Designing a minibinder against a Microbacterium immunity protein 35 domain-containing protein

Target sequence: MHMHEHRLDTPALDLAKEVASSLRRYFGDRVTALAISNVIDDRNHVEFSVLFEAYSFFPVIFNYDRGFFGFGIVYGDRAVGVEPLGGHWASFGEFGRVLEQLDEELRLRIPDKYLDAKGWVGRSGH

Starting binder sequence: QKSSFSKKDLKNILKTFKELIKNGIEGVKDVTVPLNPAGADDDDEDNKIWVTVSLKLFLRLVIFAIEELRQ

Modelled complex:
């Protein structure tokens, strides 16, 4: 019988796992401690967060809600938002471009000696 | 397409379920389970991610894992 015996409809988890994979592919060994949380997994409402540690130092949060996303950098007990479009969320179609902007901002906040010691020099020359 | 959950993911879901039952389910709101990112190989410990979902969603994952591993 070919009934729908393996139906599992988790678009939020599916997308969250894809975002985590993309972060790992972009950052390589510069990203660790990936965690997915705040999952709303509904056909009409997809929402989740991905936390990760960038460059062995910055806790970063990715928030997704119904096609839009934003990044935040957590420093100590405070969060400092990365707002690539004037403080608004970006459309998910722009994920790759915004990710490059995040990386540029992170690198500005990392001492050169740490980048040199880890071999994490110049992923995006601009 | 088929499933974003690897066989290792499914086993981790069931292992987490056994621990949850053993420790008691009353008052539990969220469950944390280790899973792989999309497209990752099962053997890479550095690729696992910690996923926290509501108990309700977690139980859906358990049912799915039981059905997938039954074949």
């Amino acid at each position: 019988m070919h009934m729908h015996e393996h139906r599992l409809d988790t678009p939020a988890l599916d997308l969250a796992k894809e975002v985590a994979s993309s972060l790992r592919r972009y950052f390589g060994d510069r990203v660790t401690a990936l965690a997915i949380s705040n999952v709303i997994d509904d056909r009409n409402h997809v929402e989740f967060s991905v936390l990760f540690e960038a460059y062995s130092f910055f806790p970063v949060i990715f928030n997704y809600d119904r096609g839009f996303f934003g990044f935040g950098i957590v420093y100590g007990d405070r969060a400092v938002g990365v707002e690539p479009l004037g403080g608004h969320w970006a459309s998910f179609g722009e994920f790759g471009r915004v990710l490059e902007q995040l990386d540029e901002e992170l690198r500005l906040r990392i001492p050169d000696k740490y980048l040199d010691a880890k071999g994490w020099v110049g992923r995006s020359g601009h | 397409q088929k499933s974003s959950f690897s066989k290792k993911d499914l086993k981790n879901i069931l292992k987490t379920f056994k621990e949850l039952i053993k420790n008691g389910i009353e008052g539990v709101k969220d469950v944390t389970v280790p899973l792989n990112p999309a497209g990752a190989d099962d053997d890479d410990e550095d690729n696992k991610i910690w996923v926290t979902v509501s108990l309700k969603l977690f139980l859906r994952l358990v049912i799915f894992a039981i059905e997938e591993l039954r074949q």

All structures and effects described here were predicted by computation, and none was measured in an experiment.

1. The starting design was the first template, meaning the best design so far. Two substitutions were made in its second helix: leucine 61 to methionine and glutamate 68 to methionine. Leu61 had rested against target Leu13, while Glu68 had no lasting contact. The variant was far less likely to bind, by the model, and could not be placed reliably on the target. A flexible methionine may have replaced the branched leucine poorly, but the two effects could not be separated.

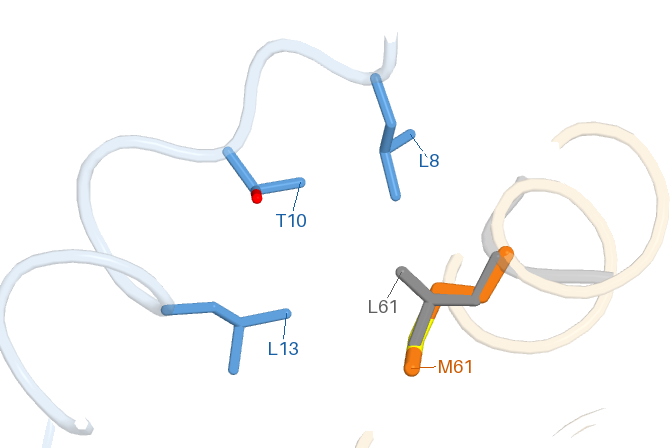
Leucine 61 to methionine near target Leu8, Thr10 and Leu13, with the old side chain gray, the new one orange and target residues blue. Dashes in these pictures mark polar contacts in a single prediction; the discussion ignores those that don't recur across predictions.

2. Proline 37 to leucine was paired with tryptophan 50 to threonine. Pro37, in a loop, had touched target Ser21, and Trp50, in the second strand, had made backbone hydrogen bonds with target Leu34 and Ile36. The modelled interaction got stronger, and this variant became the template. Leu37 reached target Ala20 and Arg24, while binder Ile49 lost touch with that alanine. Thr50 kept the backbone bonds. Leucine's longer reach along the target helix may have helped, though neither substitution was tested alone.

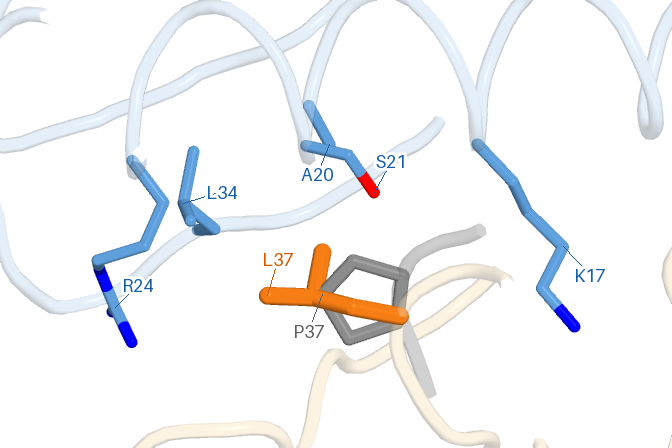
Proline 37 to leucine, with target Ala20, Ser21 and Arg24.

3. This step combined serine 3 to asparagine, asparagine 36 to threonine, isoleucine 49 to tryptophan and threonine 50 to methionine. Ser3 had grazed target Asp14, Asn36 had a backbone hydrogen bond to target Lys17, Ile49 lay against target Leu34, and Thr50 paired with the target backbone. A large predicted loss followed. Trp49 spread across target Lys17, Ala20, Ser21 and Ile36, but positions 36 and 50 each gave up a hydrogen bond. Binder Ser4 also lost its bond to target Asp14, and binder Asp9 its salt bridge to target Lys17. The bulky ring may have displaced these polar partners.

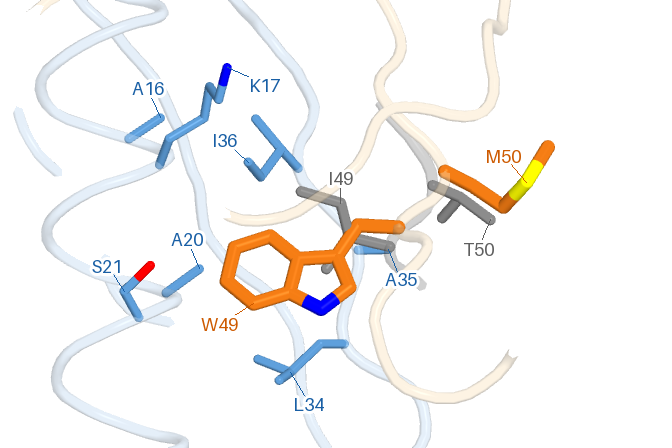
Isoleucine 49 to tryptophan and threonine 50 to methionine, with target Lys17, Ala20, Leu34 and Ile36.

4. The second strand received valine 51 to tryptophan and threonine 52 to tyrosine. Both old residues had engaged target Ile36, Val51 by packing and Thr52 by backbone hydrogen bonding. The model made binding much less likely and found no dependable arrangement. Paired strands must lie close together, and one or both rings probably got in the way.

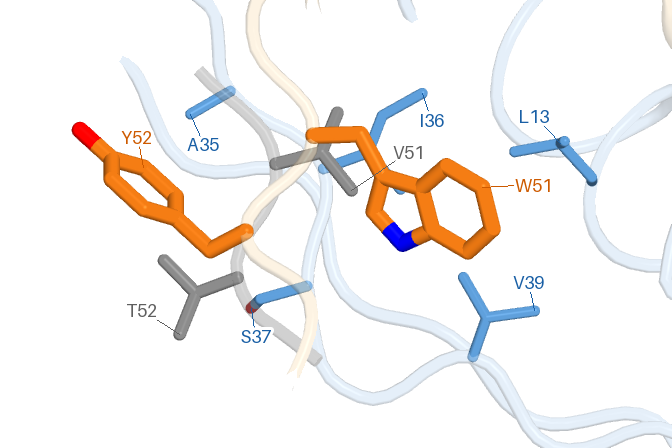
Valine 51 to tryptophan and threonine 52 to tyrosine, with target Leu13, Ile36 and Ser37.

5. Serine 4 to histidine came with phenylalanine 64 to tyrosine. Ser4, in the N-terminal loop, had hydrogen-bonded to target Asp14 and, through the backbone, to target Lys17. Phe64, in the second helix, had leaned on target Leu8. The modelled interaction weakened. Yet His4 kept both bonds, and Tyr64 added target His6 and Arg7, so the contacts did not explain the loss.

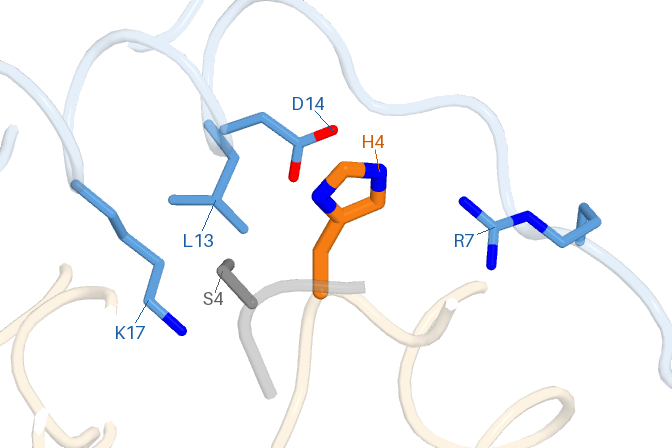
Serine 4 to histidine, with target Asp14 and Lys17.

6. The substitutions were leucine 37 to valine, valine 51 to leucine, leucine 57 to tyrosine and leucine 61 to asparagine. On the target, Leu37 had touched Ala20 and Arg24, Val51 had met Ile36, Leu57 had met Val39, and Leu61 had covered Leu13. The predicted loss was large. Leu51 reached target Leu13 and Tyr57 hydrogen-bonded to target Asp41, but Val37 traded target Ala20 for Ser21, and Asn61 hardly reached the surface. Putting a polar amide beside a hydrophobic patch was one plausible cost.

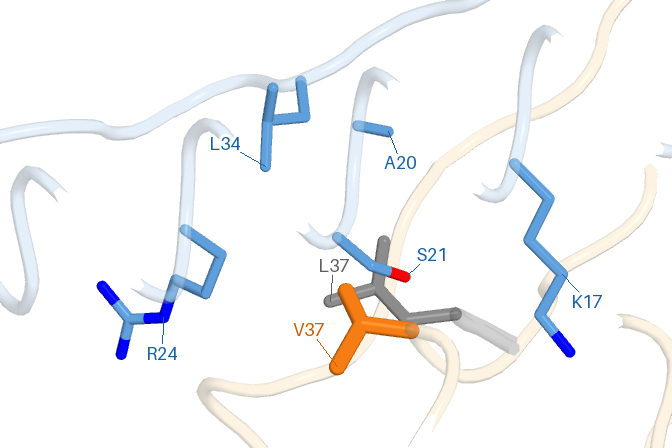
Leucine 37 to valine, with target Ala20, Ser21 and Arg24.

7. This step brought serine 3 to methionine, alanine 38 to phenylalanine, aspartate 46 to valine and isoleucine 49 to arginine. Ser3 had brushed target Asp14, and Ile49 had touched target Leu34. Loop residue Ala38 had sat against target Lys17, with a backbone hydrogen bond to target Ser21, while Asp46 had one to target Arg24. Binding became far less likely, by the model, with no trustworthy complex. Phe38 may have crowded the target helix, or Arg49 brought charge into a nonpolar site.

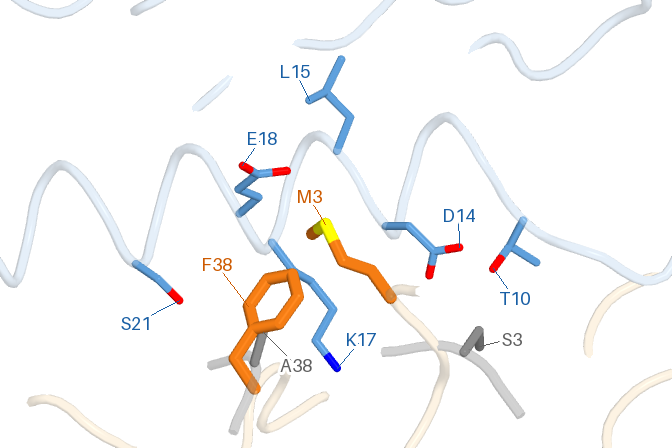
Alanine 38 to phenylalanine and serine 3 to methionine, overlaid on the template's pose, with target Asp14, Lys17 and Ser21.

8. Threonine 50 to tyrosine was tried with phenylalanine 64 to methionine. Thr50 had backbone bonds with target Leu34 and Ile36, and Phe64 had contacted target Leu8. The modelled interaction was essentially unchanged, so the template stayed. Tyr50 kept only the bond to target Ile36, and Met64 still met target Leu8. Position 50 apparently had room for a ring, which suggested that shedding tryptophan's bulk was not the main benefit in step 2.

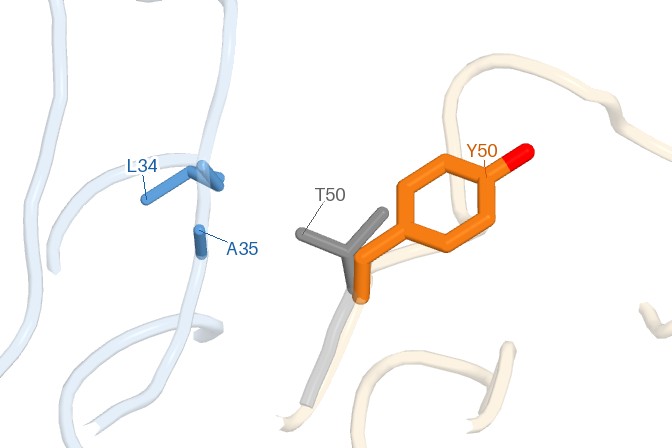
Threonine 50 to tyrosine, with target Leu34 and Ala35.

9. Next came leucine 37 to glutamate and phenylalanine 64 to isoleucine. Leu37 had lain against target Ala20 and Arg24, and Phe64 against target Leu8. There was no clear predicted gain or loss, and neither was kept. Glu37 left the alanine but formed a salt bridge with the arginine, while Ile64 preserved the old contact. Charge pairing may have made up for the lost nonpolar packing.

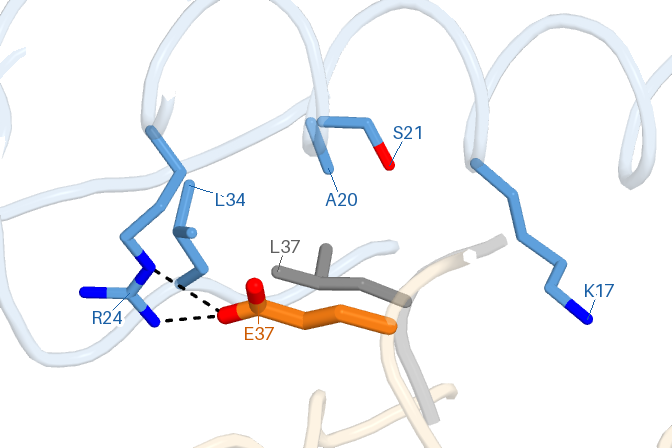
Leucine 37 to glutamate, with target Ala20 and Arg24.

10. Glutamine 1 to tyrosine accompanied leucine 57 to valine, arginine 60 to histidine and leucine 61 to tyrosine. Gln1 had skimmed target His6 and Leu8. In the second helix, Leu57 had touched target Val39, Arg60 had hydrogen-bonded to the backbone of target Asp41, and Leu61 had met target Leu13. The modelled interaction got much weaker. Tyr61 still touched that leucine, but Val57 scarcely reached its partner, His60 lost contact, and binder Thr50 lost its bond with target Leu34. The shorter side chains at 57 and 60 probably failed to span the gap.

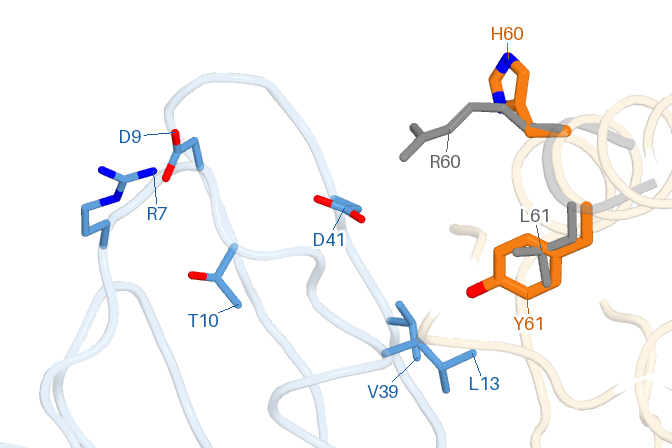
Arginine 60 to histidine and leucine 61 to tyrosine, with target Asp9, Leu13 and Asp41.

11. The pair here was phenylalanine 5 to glutamine and arginine 60 to methionine. Phe5, in the N-terminal loop, had rested on target Leu13, and Arg60 had bonded to the backbone of target Asp41. By the model, the variant was less likely to bind. Gln5 only grazed target Lys17, Met60 made no lasting contact, and binder Ser4 lost its hydrogen bonds to target Asp14 and Lys17. The ring may have anchored the loop, and methionine could not donate arginine's hydrogen bond.

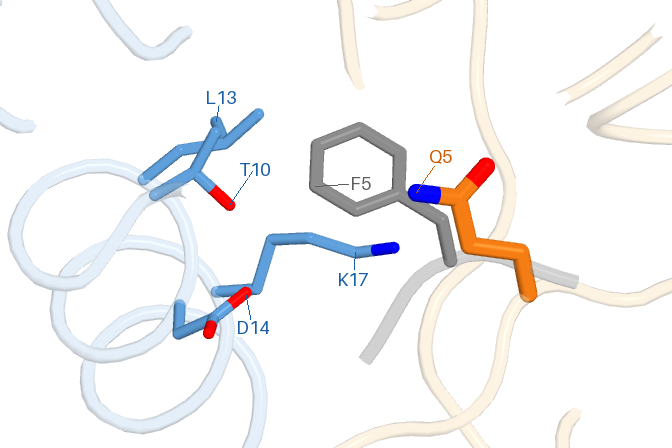
Phenylalanine 5 to glutamine, with target Leu13, Asp14 and Lys17.

12. This step joined serine 4 to glycine, valine 33 to isoleucine, threonine 52 to arginine and phenylalanine 64 to glutamine. Ser4 had bonded to target Asp14 and Lys17, Thr52 had paired with target Ile36, and Phe64 had touched target Leu8. Val33, in the first strand, had no stable partner on the target. Predicted binding held about level, and the template was retained. Gly4 lost the aspartate, Arg52 kept the strand pairing, and Gln64 added a hydrogen bond to the backbone of target Asp9. Gains and losses may have cancelled.

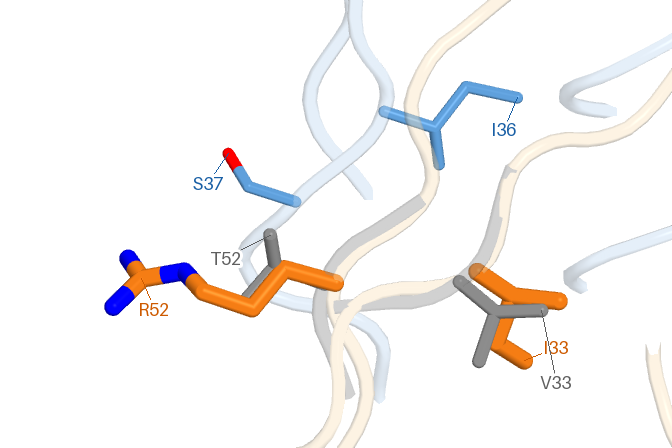
Threonine 52 to arginine and valine 33 to isoleucine, with target Ile36 and Ser37.

13. Aspartate 46 to glutamate was combined with glutamate 67 to lysine. Loop residue Asp46 had a backbone hydrogen bond to target Arg24, and Glu67, in the second helix, had brushed target Leu8. A predicted gain made this variant the new template. Glu46 only lightly touched target Arg24, as Lys67 did target Asp9, so direct contacts explained little. Reversing the charge near that aspartate may have improved the electrostatics.

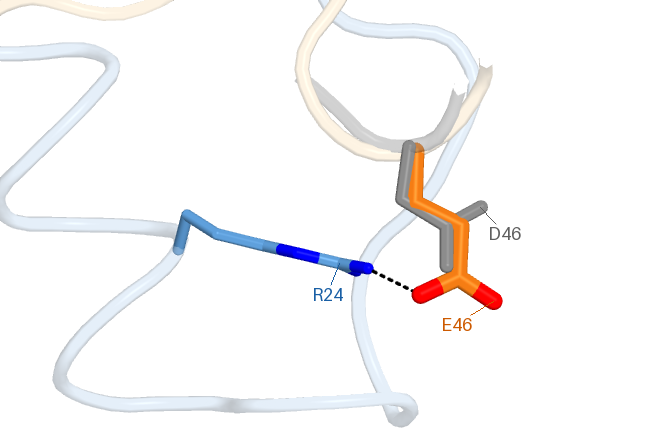
Aspartate 46 to glutamate, with target Arg24.

14. The substitutions were leucine 35 to aspartate, leucine 37 to isoleucine, alanine 38 to valine and phenylalanine 64 to leucine. On the target, Leu35 had grazed Lys17, Leu37 had covered Ala20, Ser21 and Arg24, Ala38 had engaged Lys17 and Ser21, and Phe64 had touched Asp9. The variant was much less likely to bind, by the model, and its position was uncertain. Asp35 may have unsettled the binder's first strand, or Ile37, branched close to the backbone like the valine of step 6, may have fitted poorly.

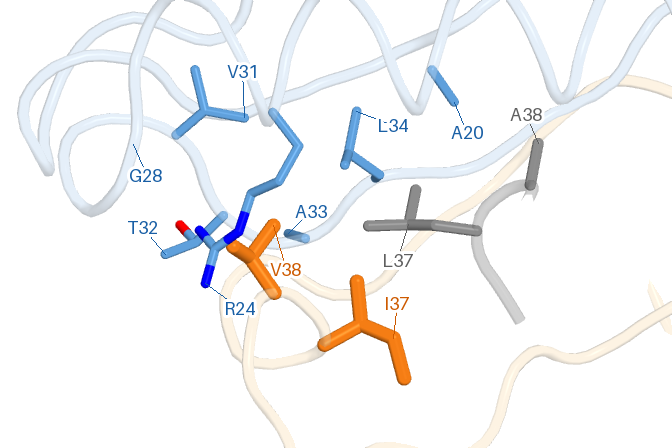
Leucine 37 to isoleucine and alanine 38 to valine, overlaid on the template's pose, with target Ala20, Arg24 and Leu34.

15. Valine 51 to phenylalanine came with arginine 60 to glycine, leucine 61 to valine and lysine 67 to aspartate. Val51 had met target Ile36, and Arg60 had bonded to the backbones of target Asp9 and Asp41, also forming a salt bridge with the latter. Leu61 had touched target Thr10 and Leu13, and Lys67 had skimmed target Asp9. The result was a large predicted loss, with no reliable placement. Possible causes included crowding at 51, a helix loosened by glycine, and a less positive surface facing the target's aspartates.

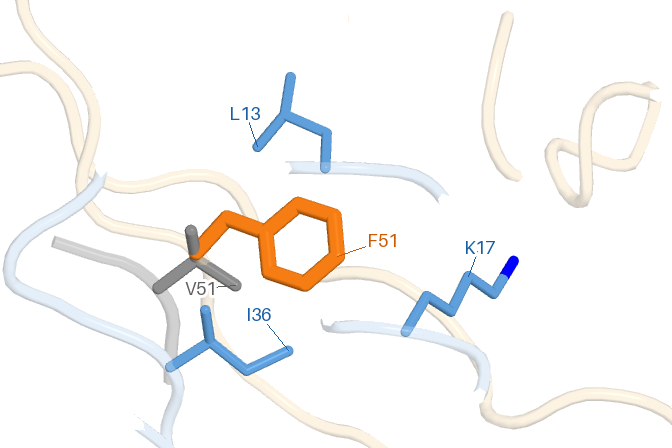
Valine 51 to phenylalanine, with target Leu13, Lys17 and Ile36.

16. Leucine 14 to glutamate was paired with leucine 57 to isoleucine. Leu14, in the first helix, had no persistent target contact, while Leu57 had lain against target Val39 and Asp41. The modelled interaction stayed about the same, and the template stood. Glu14 remained out of contact, and Ile57 held only target Val39. A nonpolar side chain of leucine's size seemed sufficient there.

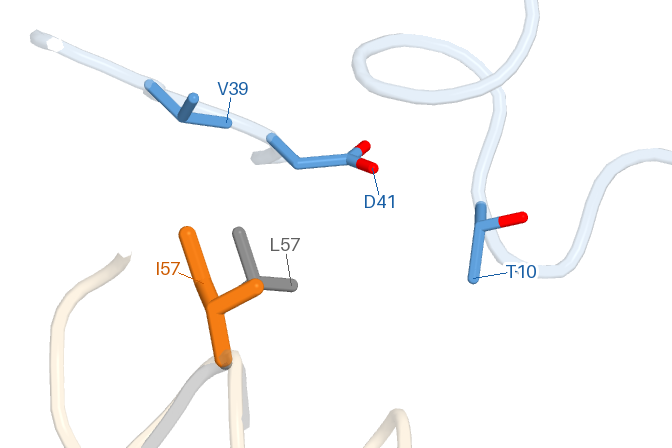
Leucine 57 to isoleucine, with target Val39 and Asp41.

17. This step made lysine 11 to glutamate and threonine 16 to alanine in the first helix, with alanine 38 to valine and alanine 40 to lysine in the loop. Only Ala38 had steadily engaged the target, touching Lys17 and making a backbone hydrogen bond to Ser21. The modelled interaction got stronger, and all four were kept. Val38 preserved those contacts and added packing against target Ser21, while the other three stayed out of contact. Binder Ile49 gained target Lys17 and Ala20. Valine may have filled a small gap, though its effect was not isolated, and it was probably not the sole cause of the loss in step 14.

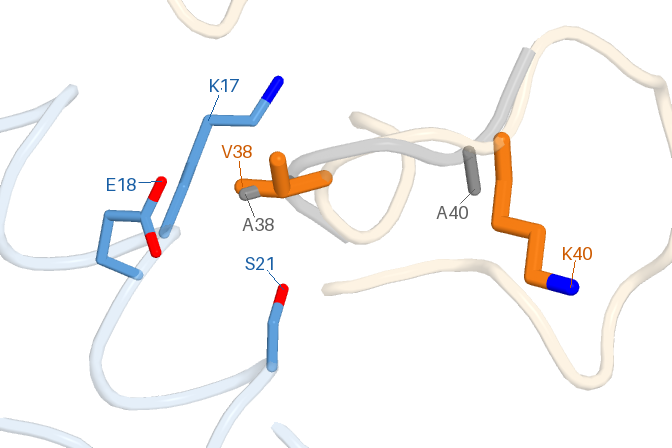
Alanine 38 to valine and alanine 40 to lysine, with target Lys17, Glu18 and Ser21.

The best design overall carried the substitutions of steps 2, 13 and 17. By the model, it was far more likely to bind than the start, and its interface was predicted with confidence.

Final binder sequence: QKSSFSKKDLENILKAFKELIKNGIEGVKDVTVPLNLVGKDDDDEENKITVTVSLKLFLRLVIFAIKELRQ

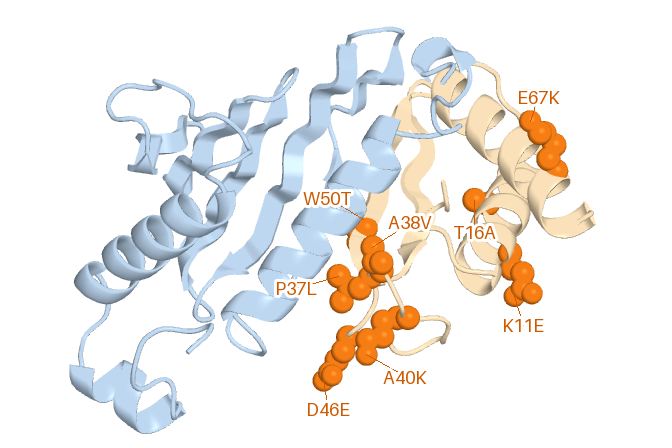
The whole final complex, with the target pale blue, the binder pale orange and side chains that differ from the start as orange spheres.

The predictions favored a binder strand pairing with target Leu34 and Ile36 through the backbone of positions 50 and 52, where side chains could vary. Around it they favored nonpolar residues: binder Ile49 and Val51 by target Ile36, Phe5, Val53 and Leu61 by target Leu13, and leucine or isoleucine at 57 by target Val39. Along the target helix, binder Leu37 suited target Ala20 and Arg24, with glutamate a possible alternative, and a compact Val38 suited target Lys17 and Ser21.

The preferred polar contacts joined binder Asp9 to target Lys17 and binder Arg60 to target Asp41. Binder Ser4 bonded to target Asp14 but appeared replaceable, and position 64 accepted several chemistries. The changes to avoid were aromatic rings at 38, 49 and 51, a polar residue at 5, and replacement of Arg60 or Leu61. Each came with a predicted loss, though always alongside other substitutions.